Q: A tryptophan sits among methionines and phenylalanines at this site on a GCN5-related N-acetyltransferase from Bacillota. How does the 63-residue minibinder meet it?

The target: MNIKLRKLKQKDAPLMLEWMQDKEITSCFRFDAQSMTIEKVYSFIEKAQDISTDMHLAIINEEDEYLGTISLKEIDSINHTAEYAISMRKCAIGSGVARSATEKLLDKAFNEVKINKVYLNVLSDNIRAIKFYEKLGFSFEGEFKDHLFINGKYKSIKWYGIFKVDFMKSI

The starting binder: MSRRRRRRYERFVRKLMRRFGLTRREARRLMREHGLDPFFPNFFFFQIAFYGIVEEYLERRRR

Structure prediction before any mutation:
Amino acid sequence: MNIKLRKLKQKDAPLMLEWMQDKEITSCFRFDAQSMTIEKVYSFIEKAQDISTDMHLAIINEEDEYLGTISLKEIDSINHTAEYAISMRKCAIGSGVARSATEKLLDKAFNEVKINKVYLNVLSDNIRAIKFYEKLGFSFEGEFKDHLFINGKYKSIKWYGIFKVDFMKSI
Amino acid sequence: MSRRRRRRYERFVRKLMRRFGLTRREARRLMREHGLDPFFPNFFFFQIAFYGIVEEYLERRRR
């Protein structure tokens, strides 16, 4: 599947709202899930047009259909760092879309935004995500032990990073 | 609150102040009342929901 990255568009909002209505995602919020409306997603998309500190991009197929969002957050123009995030529709999981989108985002980060390092965190027990990031060339940098308390359990988080020089060698 | 947690928390507080015109006190209160933790992996999901909460607050404040 050929994919592209573009800025979020208002037409993406219904499919963005789809994953926000997933009970597994919303169960750790203390707000009323019914208060989440398409109008609030429209408002977020409007603010996301400014990509100076957070860059939220739609992952699209050849028909311009929304498959997910991939982001550079906390873009730091002094230290040349940014934090990575990705969210995928279920229909796009396991199809190579996430790998392709991440490679395109890293290319944009290193060559257009002029970032030196892209980093992320992940729950220490999320083995599938950790393997995915390691295959993409992210390197382990440290663990914050028992740093979150989620659903009655302490959870550790691991930090990973990838550098421009290492990404450029792999292409 | 540890130094690392406070630093990341305050960075998000400043983002709310810049994007929404909230005072620091307002931003901190809203984050505290809704249990927002900027260390949660894929914080992007929480960010969308929380921006909606902030907008509802601002609508009430204007009335």

A: All structures and binding effects here are computed estimates, untested by experiment. That tryptophan, target Trp19, lies against Phe45 of the binder's third helix. The loop before this helix contributes aromatic contacts, and the first helix forms salt bridges. Each trial applies swaps to the parent sequence, the best binder so far.

Q: What does p.Phe46Leu/p.Gly52Ala do?

A: The modelled interaction is essentially unchanged. Leu46 keeps phenylalanine's contact with target Phe29 and adds Phe31. Ala52 rests against target Met36 and Lys40, where glycine only grazes the lysine. The extra contacts bring no evident gain, and the parent sequence stays.

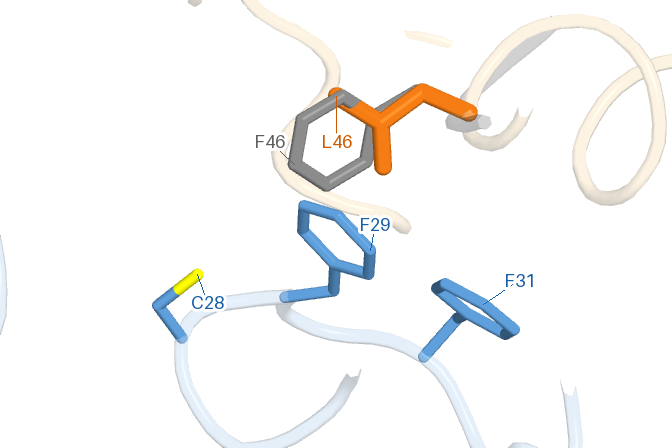
The p.Phe46Leu swap near target Phe29 and Phe31, with the old side chain gray, the new one orange and target residues blue. The close-ups each come from a single predicted structure, whose polar contacts are dashed; some don't hold up in repeat predictions, and the text doesn't count them.

Q: And p.Arg8Tyr/p.Tyr51Pro?

A: The modelled interaction gets much weaker, so both are dropped. No reliable binding arrangement emerges. Tyrosine cannot reproduce Arg8's salt bridge to target Glu83, while proline removes a ring lying on target Phe44 and may distort the third helix.

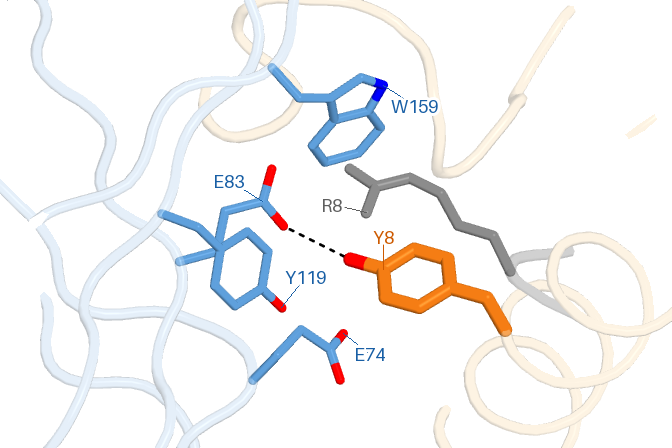
The p.Arg8Tyr swap near target Glu74, Glu83 and Trp159.

Q: What about p.Arg8Leu/p.Glu56Gly?

A: This pair is discarded, with a far weaker modelled interaction and an uncertain placement. It removes the charges behind two salt bridges, Arg8 to target Glu83 and Glu56 to target Lys40. Either loss could matter.

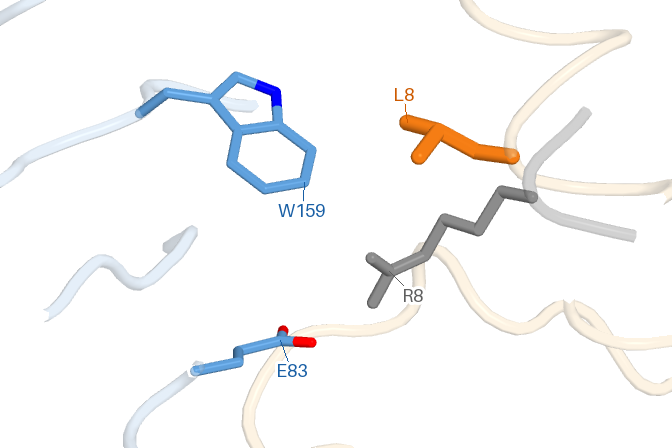
The p.Arg8Leu swap near target Glu83 and Trp159.

Q: How does p.Phe39Trp/p.Phe45Tyr fare?

A: The modelled interaction weakens, and the parent sequence stands. Phe39 nestles among target Phe144, His147 and Trp159, and Phe45 meets target Trp19 and Ser87. Larger rings may crowd these spots, but the new contacts cannot be trusted.

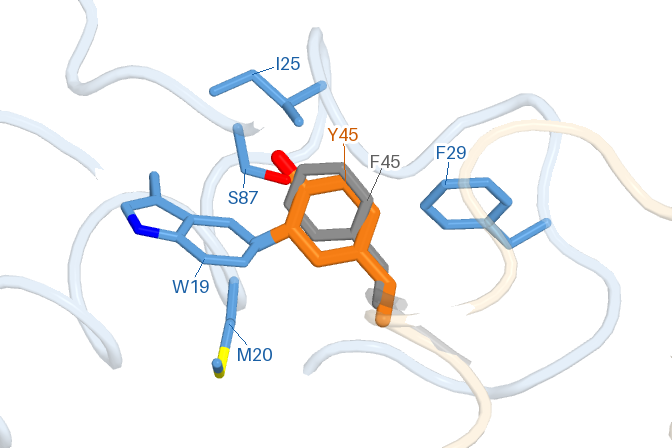
The p.Phe45Tyr swap near target Trp19, Phe29 and Ser87.

Q: What follows from p.Arg8Asn/p.Phe20Gln/p.Ile48Glu?

A: A much weaker modelled interaction, with no dependable fit, so none is kept. Arg8's charge goes, as does Phe20's ring against target Lys47. Glutamate would also put a charge where Ile48 touches target Met20 and Phe44, which is probably costly in such oily surroundings.

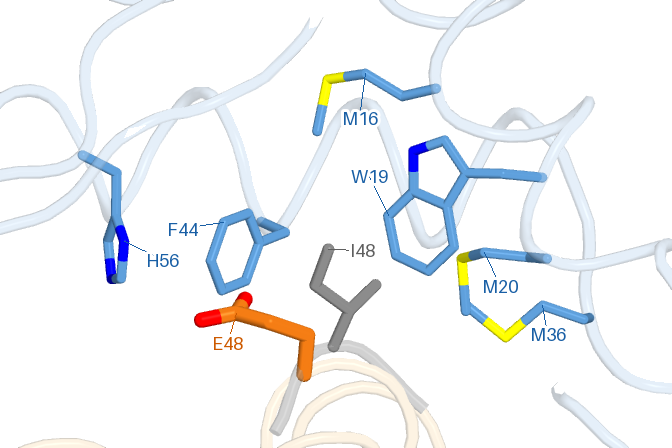
The p.Ile48Glu swap, laid onto the earlier design's pose, near target Met20, Met36 and Phe44.

Q: And p.Glu55Asn/p.Glu56Arg?

A: The modelled interaction becomes far weaker, and the pair is set aside. Glu55 normally hydrogen-bonds to target Ser43 and pairs with Lys47, while Glu56 pairs with target Lys40. Neutralizing one acid and reversing the other likely mismatches this positive patch, though the variant's position is unresolved.

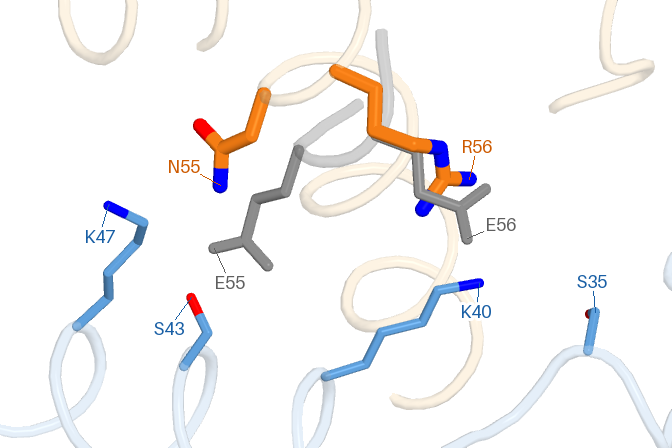
The p.Glu55Asn/p.Glu56Arg swaps near target Lys40, Ser43 and Lys47.

Q: What happens with p.Arg8Lys/p.Phe45Tyr?

A: The parent sequence stays, because the modelled interaction is much weaker. Lysine keeps the charge but may not reach target Glu83 as arginine does, and tyrosine again adds a hydroxyl near target Trp19. Without a credible complex, the cause remains open.

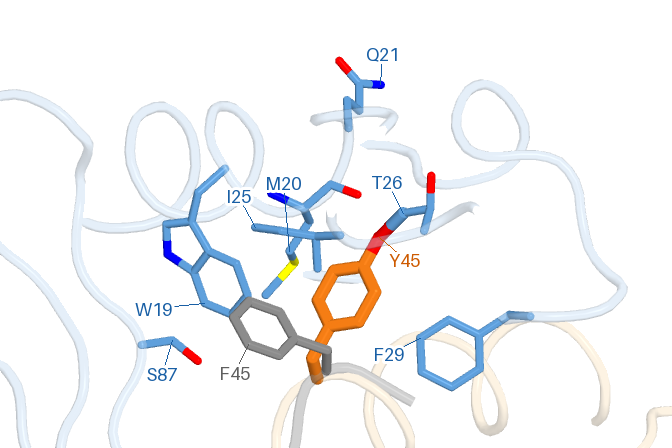
The p.Phe45Tyr swap near target Trp19, Met20 and Ile25.

Q: How about p.Phe20Ile/p.Glu56Asp?

A: The modelled interaction weakens sharply, and neither swap is retained. Isoleucine replaces the flat ring against target Lys47, and aspartate shortens the acid facing target Lys40. The binder's placement is too uncertain to separate their effects.

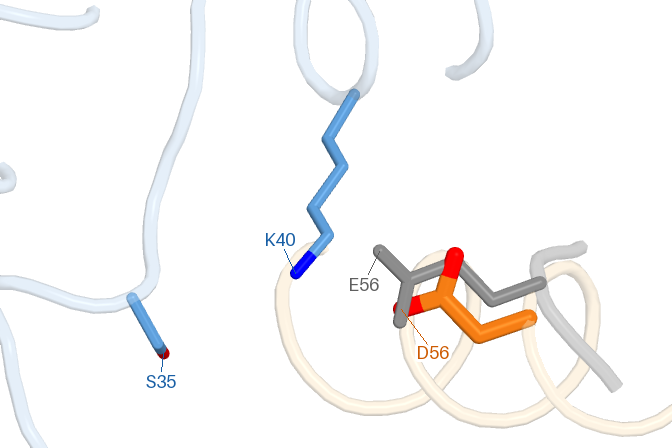
The p.Glu56Asp swap near target Ser35 and Lys40.

Q: And p.Phe20Tyr/p.Asn42His?

A: It gives a weaker modelled interaction and is left behind. Position 20 gains a hydroxyl near target Lys47, and a bulkier ring replaces Asn42, which just brushes target Ile86. Crowding is possible, but no convincing arrangement shows it.

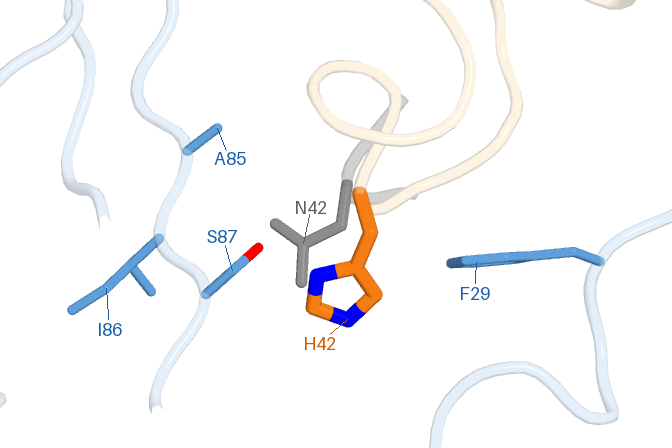
The p.Asn42His swap near target Ala85, Ile86 and Ser87.

Q: What comes of p.Phe46Leu/p.Glu56Asp?

A: The modelled interaction gets stronger, making this the parent sequence. Leu46 touches both target Phe29 and Phe31, Asp56 preserves the salt bridge to target Lys40, and binder Asp37 now meets target Leu148. Neither swap is isolated, but aspartate is tolerated here, which casts suspicion on Ile20 in its earlier pairing.

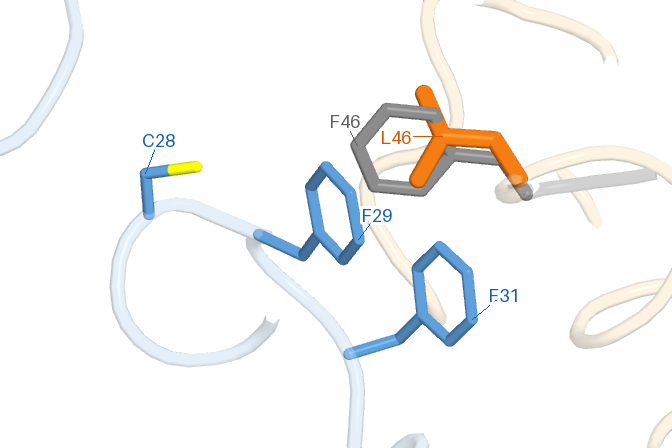
The p.Phe46Leu swap near target Cys28, Phe29 and Phe31.

Q: What does p.Phe43Ser/p.Gln47Glu do?

A: The modelled interaction stays about level, so the parent sequence holds. Both original residues make only glancing contact. Ser43 hydrogen-bonds to target Lys73, and Glu47 forms a salt bridge with that lysine but sits near the like-charged target Asp54. Losses elsewhere, including Leu46's contact with target Phe31, may offset the gains.

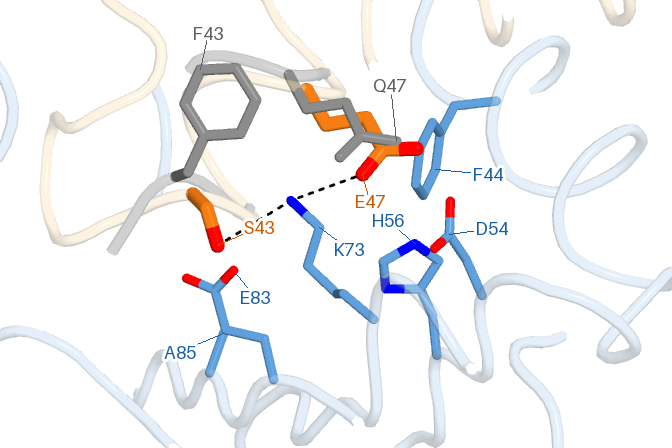
The p.Phe43Ser/p.Gln47Glu swaps near target Asp54, His56 and Lys73.

Q: And p.Phe39Ile/p.Ala49Leu?

A: The modelled interaction is weaker, and the swaps are dropped. Ile39 keeps the backbone hydrogen bond to target Asn121 and the contact with Trp159, but loses target Phe144, His147 and Ile157. Leu49 touches target Phe31 and Met36, as alanine does. The missing ring is the likelier cause.

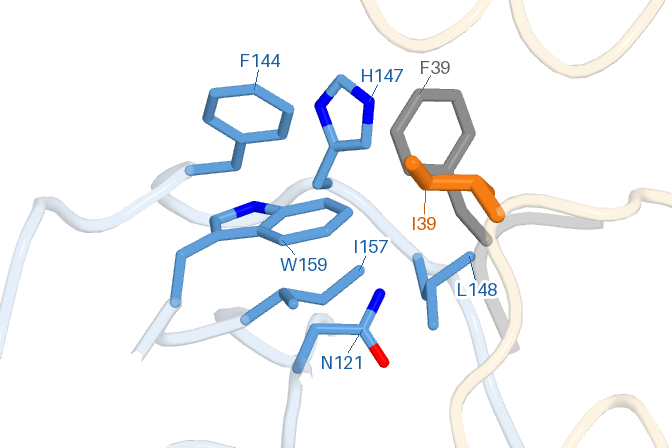
The p.Phe39Ile swap near target Phe144, His147, Ile157 and Trp159.

Q: How does p.Arg19Val/p.Ile48Val turn out?

A: A stronger modelled interaction makes it the new parent sequence. Val19 trades arginine's hydrogen bond to target Thr53 and salt bridge to Asp54 for packing against target Lys47 and Ile51. Val48 still contacts target Met20 and Phe44, and the binder's own Phe44 now reaches target Trp19. Smaller side chains may let the surfaces settle together.

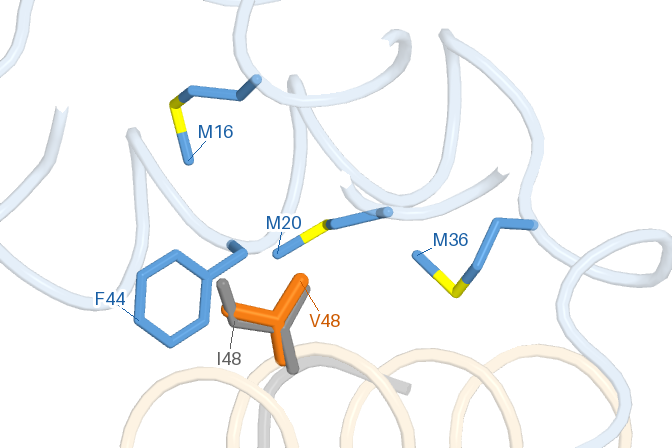
The p.Ile48Val swap near target Met16, Met20 and Phe44.

Q: What about p.Gln47Glu/p.Tyr51Phe?

A: The modelled interaction strengthens, and both swaps carry forward. Glu47 exchanges glutamine's hydrogen bond to target Asp54 and contact with target Phe44 for a salt bridge to target Lys73, though it remains near Asp54. Phe51 stays on target Phe44 and adds Ile51. Shedding the hydroxyl may suit that nonpolar spot, but either swap could be responsible.

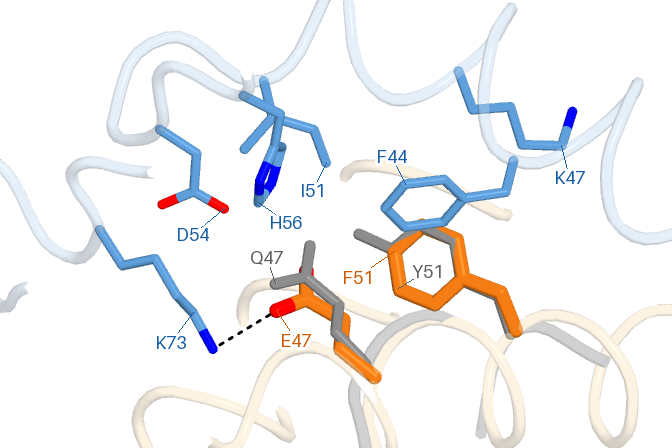
The p.Gln47Glu/p.Tyr51Phe swaps near target Phe44, Ile51, Asp54 and Lys73.

Q: And p.Phe40Ile/p.Glu47Asp?

A: The parent sequence is kept, as the modelled interaction gets weaker. Ile40 holds target Phe29 but exchanges Ile150 for Leu148. Asp47 has the same charged neighbours as glutamate, while binder Arg11 loses its salt bridge to target Glu74. These contacts do not clearly identify a cause.

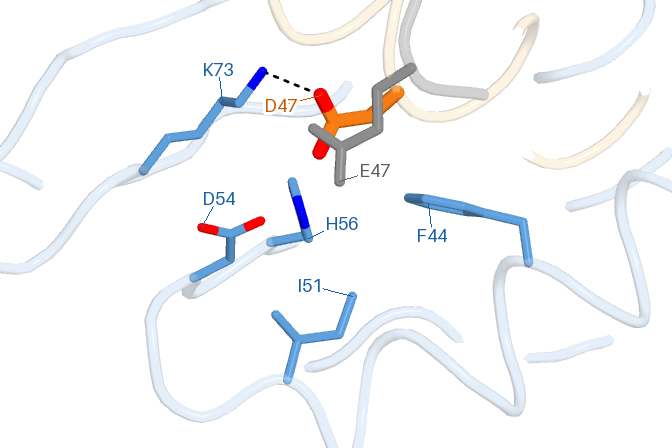
The p.Glu47Asp swap near target Asp54, His56 and Lys73.

Q: What happens with p.Phe12Tyr/p.Phe45Ala/p.Ala49Ile?

A: The modelled interaction grows stronger, and all three are adopted. Ala45 keeps target Trp19 and Phe29 while giving up Ile25 and Ser87. Ile49 adds target Phe29 and Ala33 to alanine's contacts with Phe31 and Met36. Position 12 has no consistent target contact either way. Moving bulk from 45 to 49 plausibly improves the fit, though no swap is tested alone.

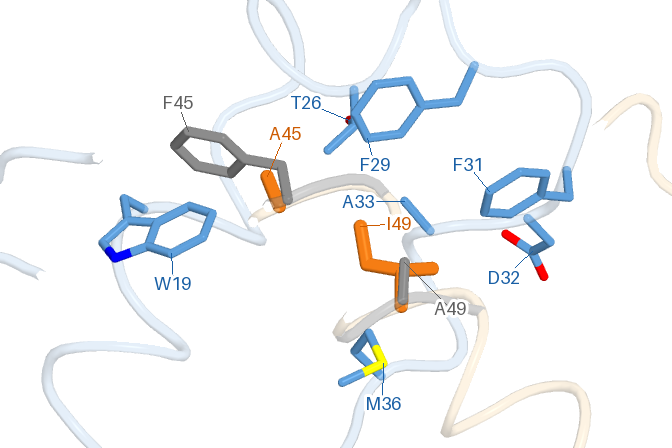
The p.Phe45Ala/p.Ala49Ile swaps near target Trp19, Phe29, Phe31 and Met36.

Q: Which design is best overall?

A: That last one. Its modelled interaction is far stronger than the starting binder's, and its interface is predicted with confidence.

Its sequence: MSRRRRRRYERYVRKLMRVFGLTRREARRLMREHGLDPFFPNFFALEVIFFGIVEDYLERRRR

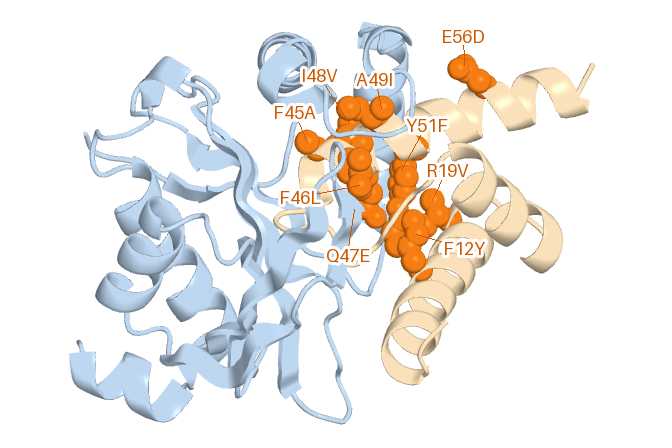
The whole final complex, with the target pale blue, the binder pale orange and side chains that differ from the start shown as orange spheres.

Q: What does this target want from a binder?

A: The predictions favor a nonpolar third-helix face with carefully distributed bulk. Binder Phe44, Val48 and Phe51 cover target Phe44, while a small Ala45 sits beside target Trp19, and Leu46 and Ile49 meet target Phe29 and Phe31. In the binder's loop, they favor phenylalanine at 39, against target Phe144, His147 and Trp159, and at 40, against target Phe29 and Ile150. Pro41 rests on target residues 121 to 123. On the first helix, Val19 and Phe20 lie along target Lys47.

Around this core, the preferred design matches charges: Arg8, Arg11 and Lys15 face target Glu83, Glu74 and Asp54, and acids at 55 and 56 face target Lys47 and Lys40. Glu47 is less certain, since its bridge to target Lys73 is absent from the final model.

The predictions discourage replacing Arg8, Phe20, Phe39 or Phe40, removing the acids at 55 and 56, and introducing tyrosine at 45, a charge at 48 or proline at 51. Each warning comes from combined swaps, so it applies most firmly to those combinations.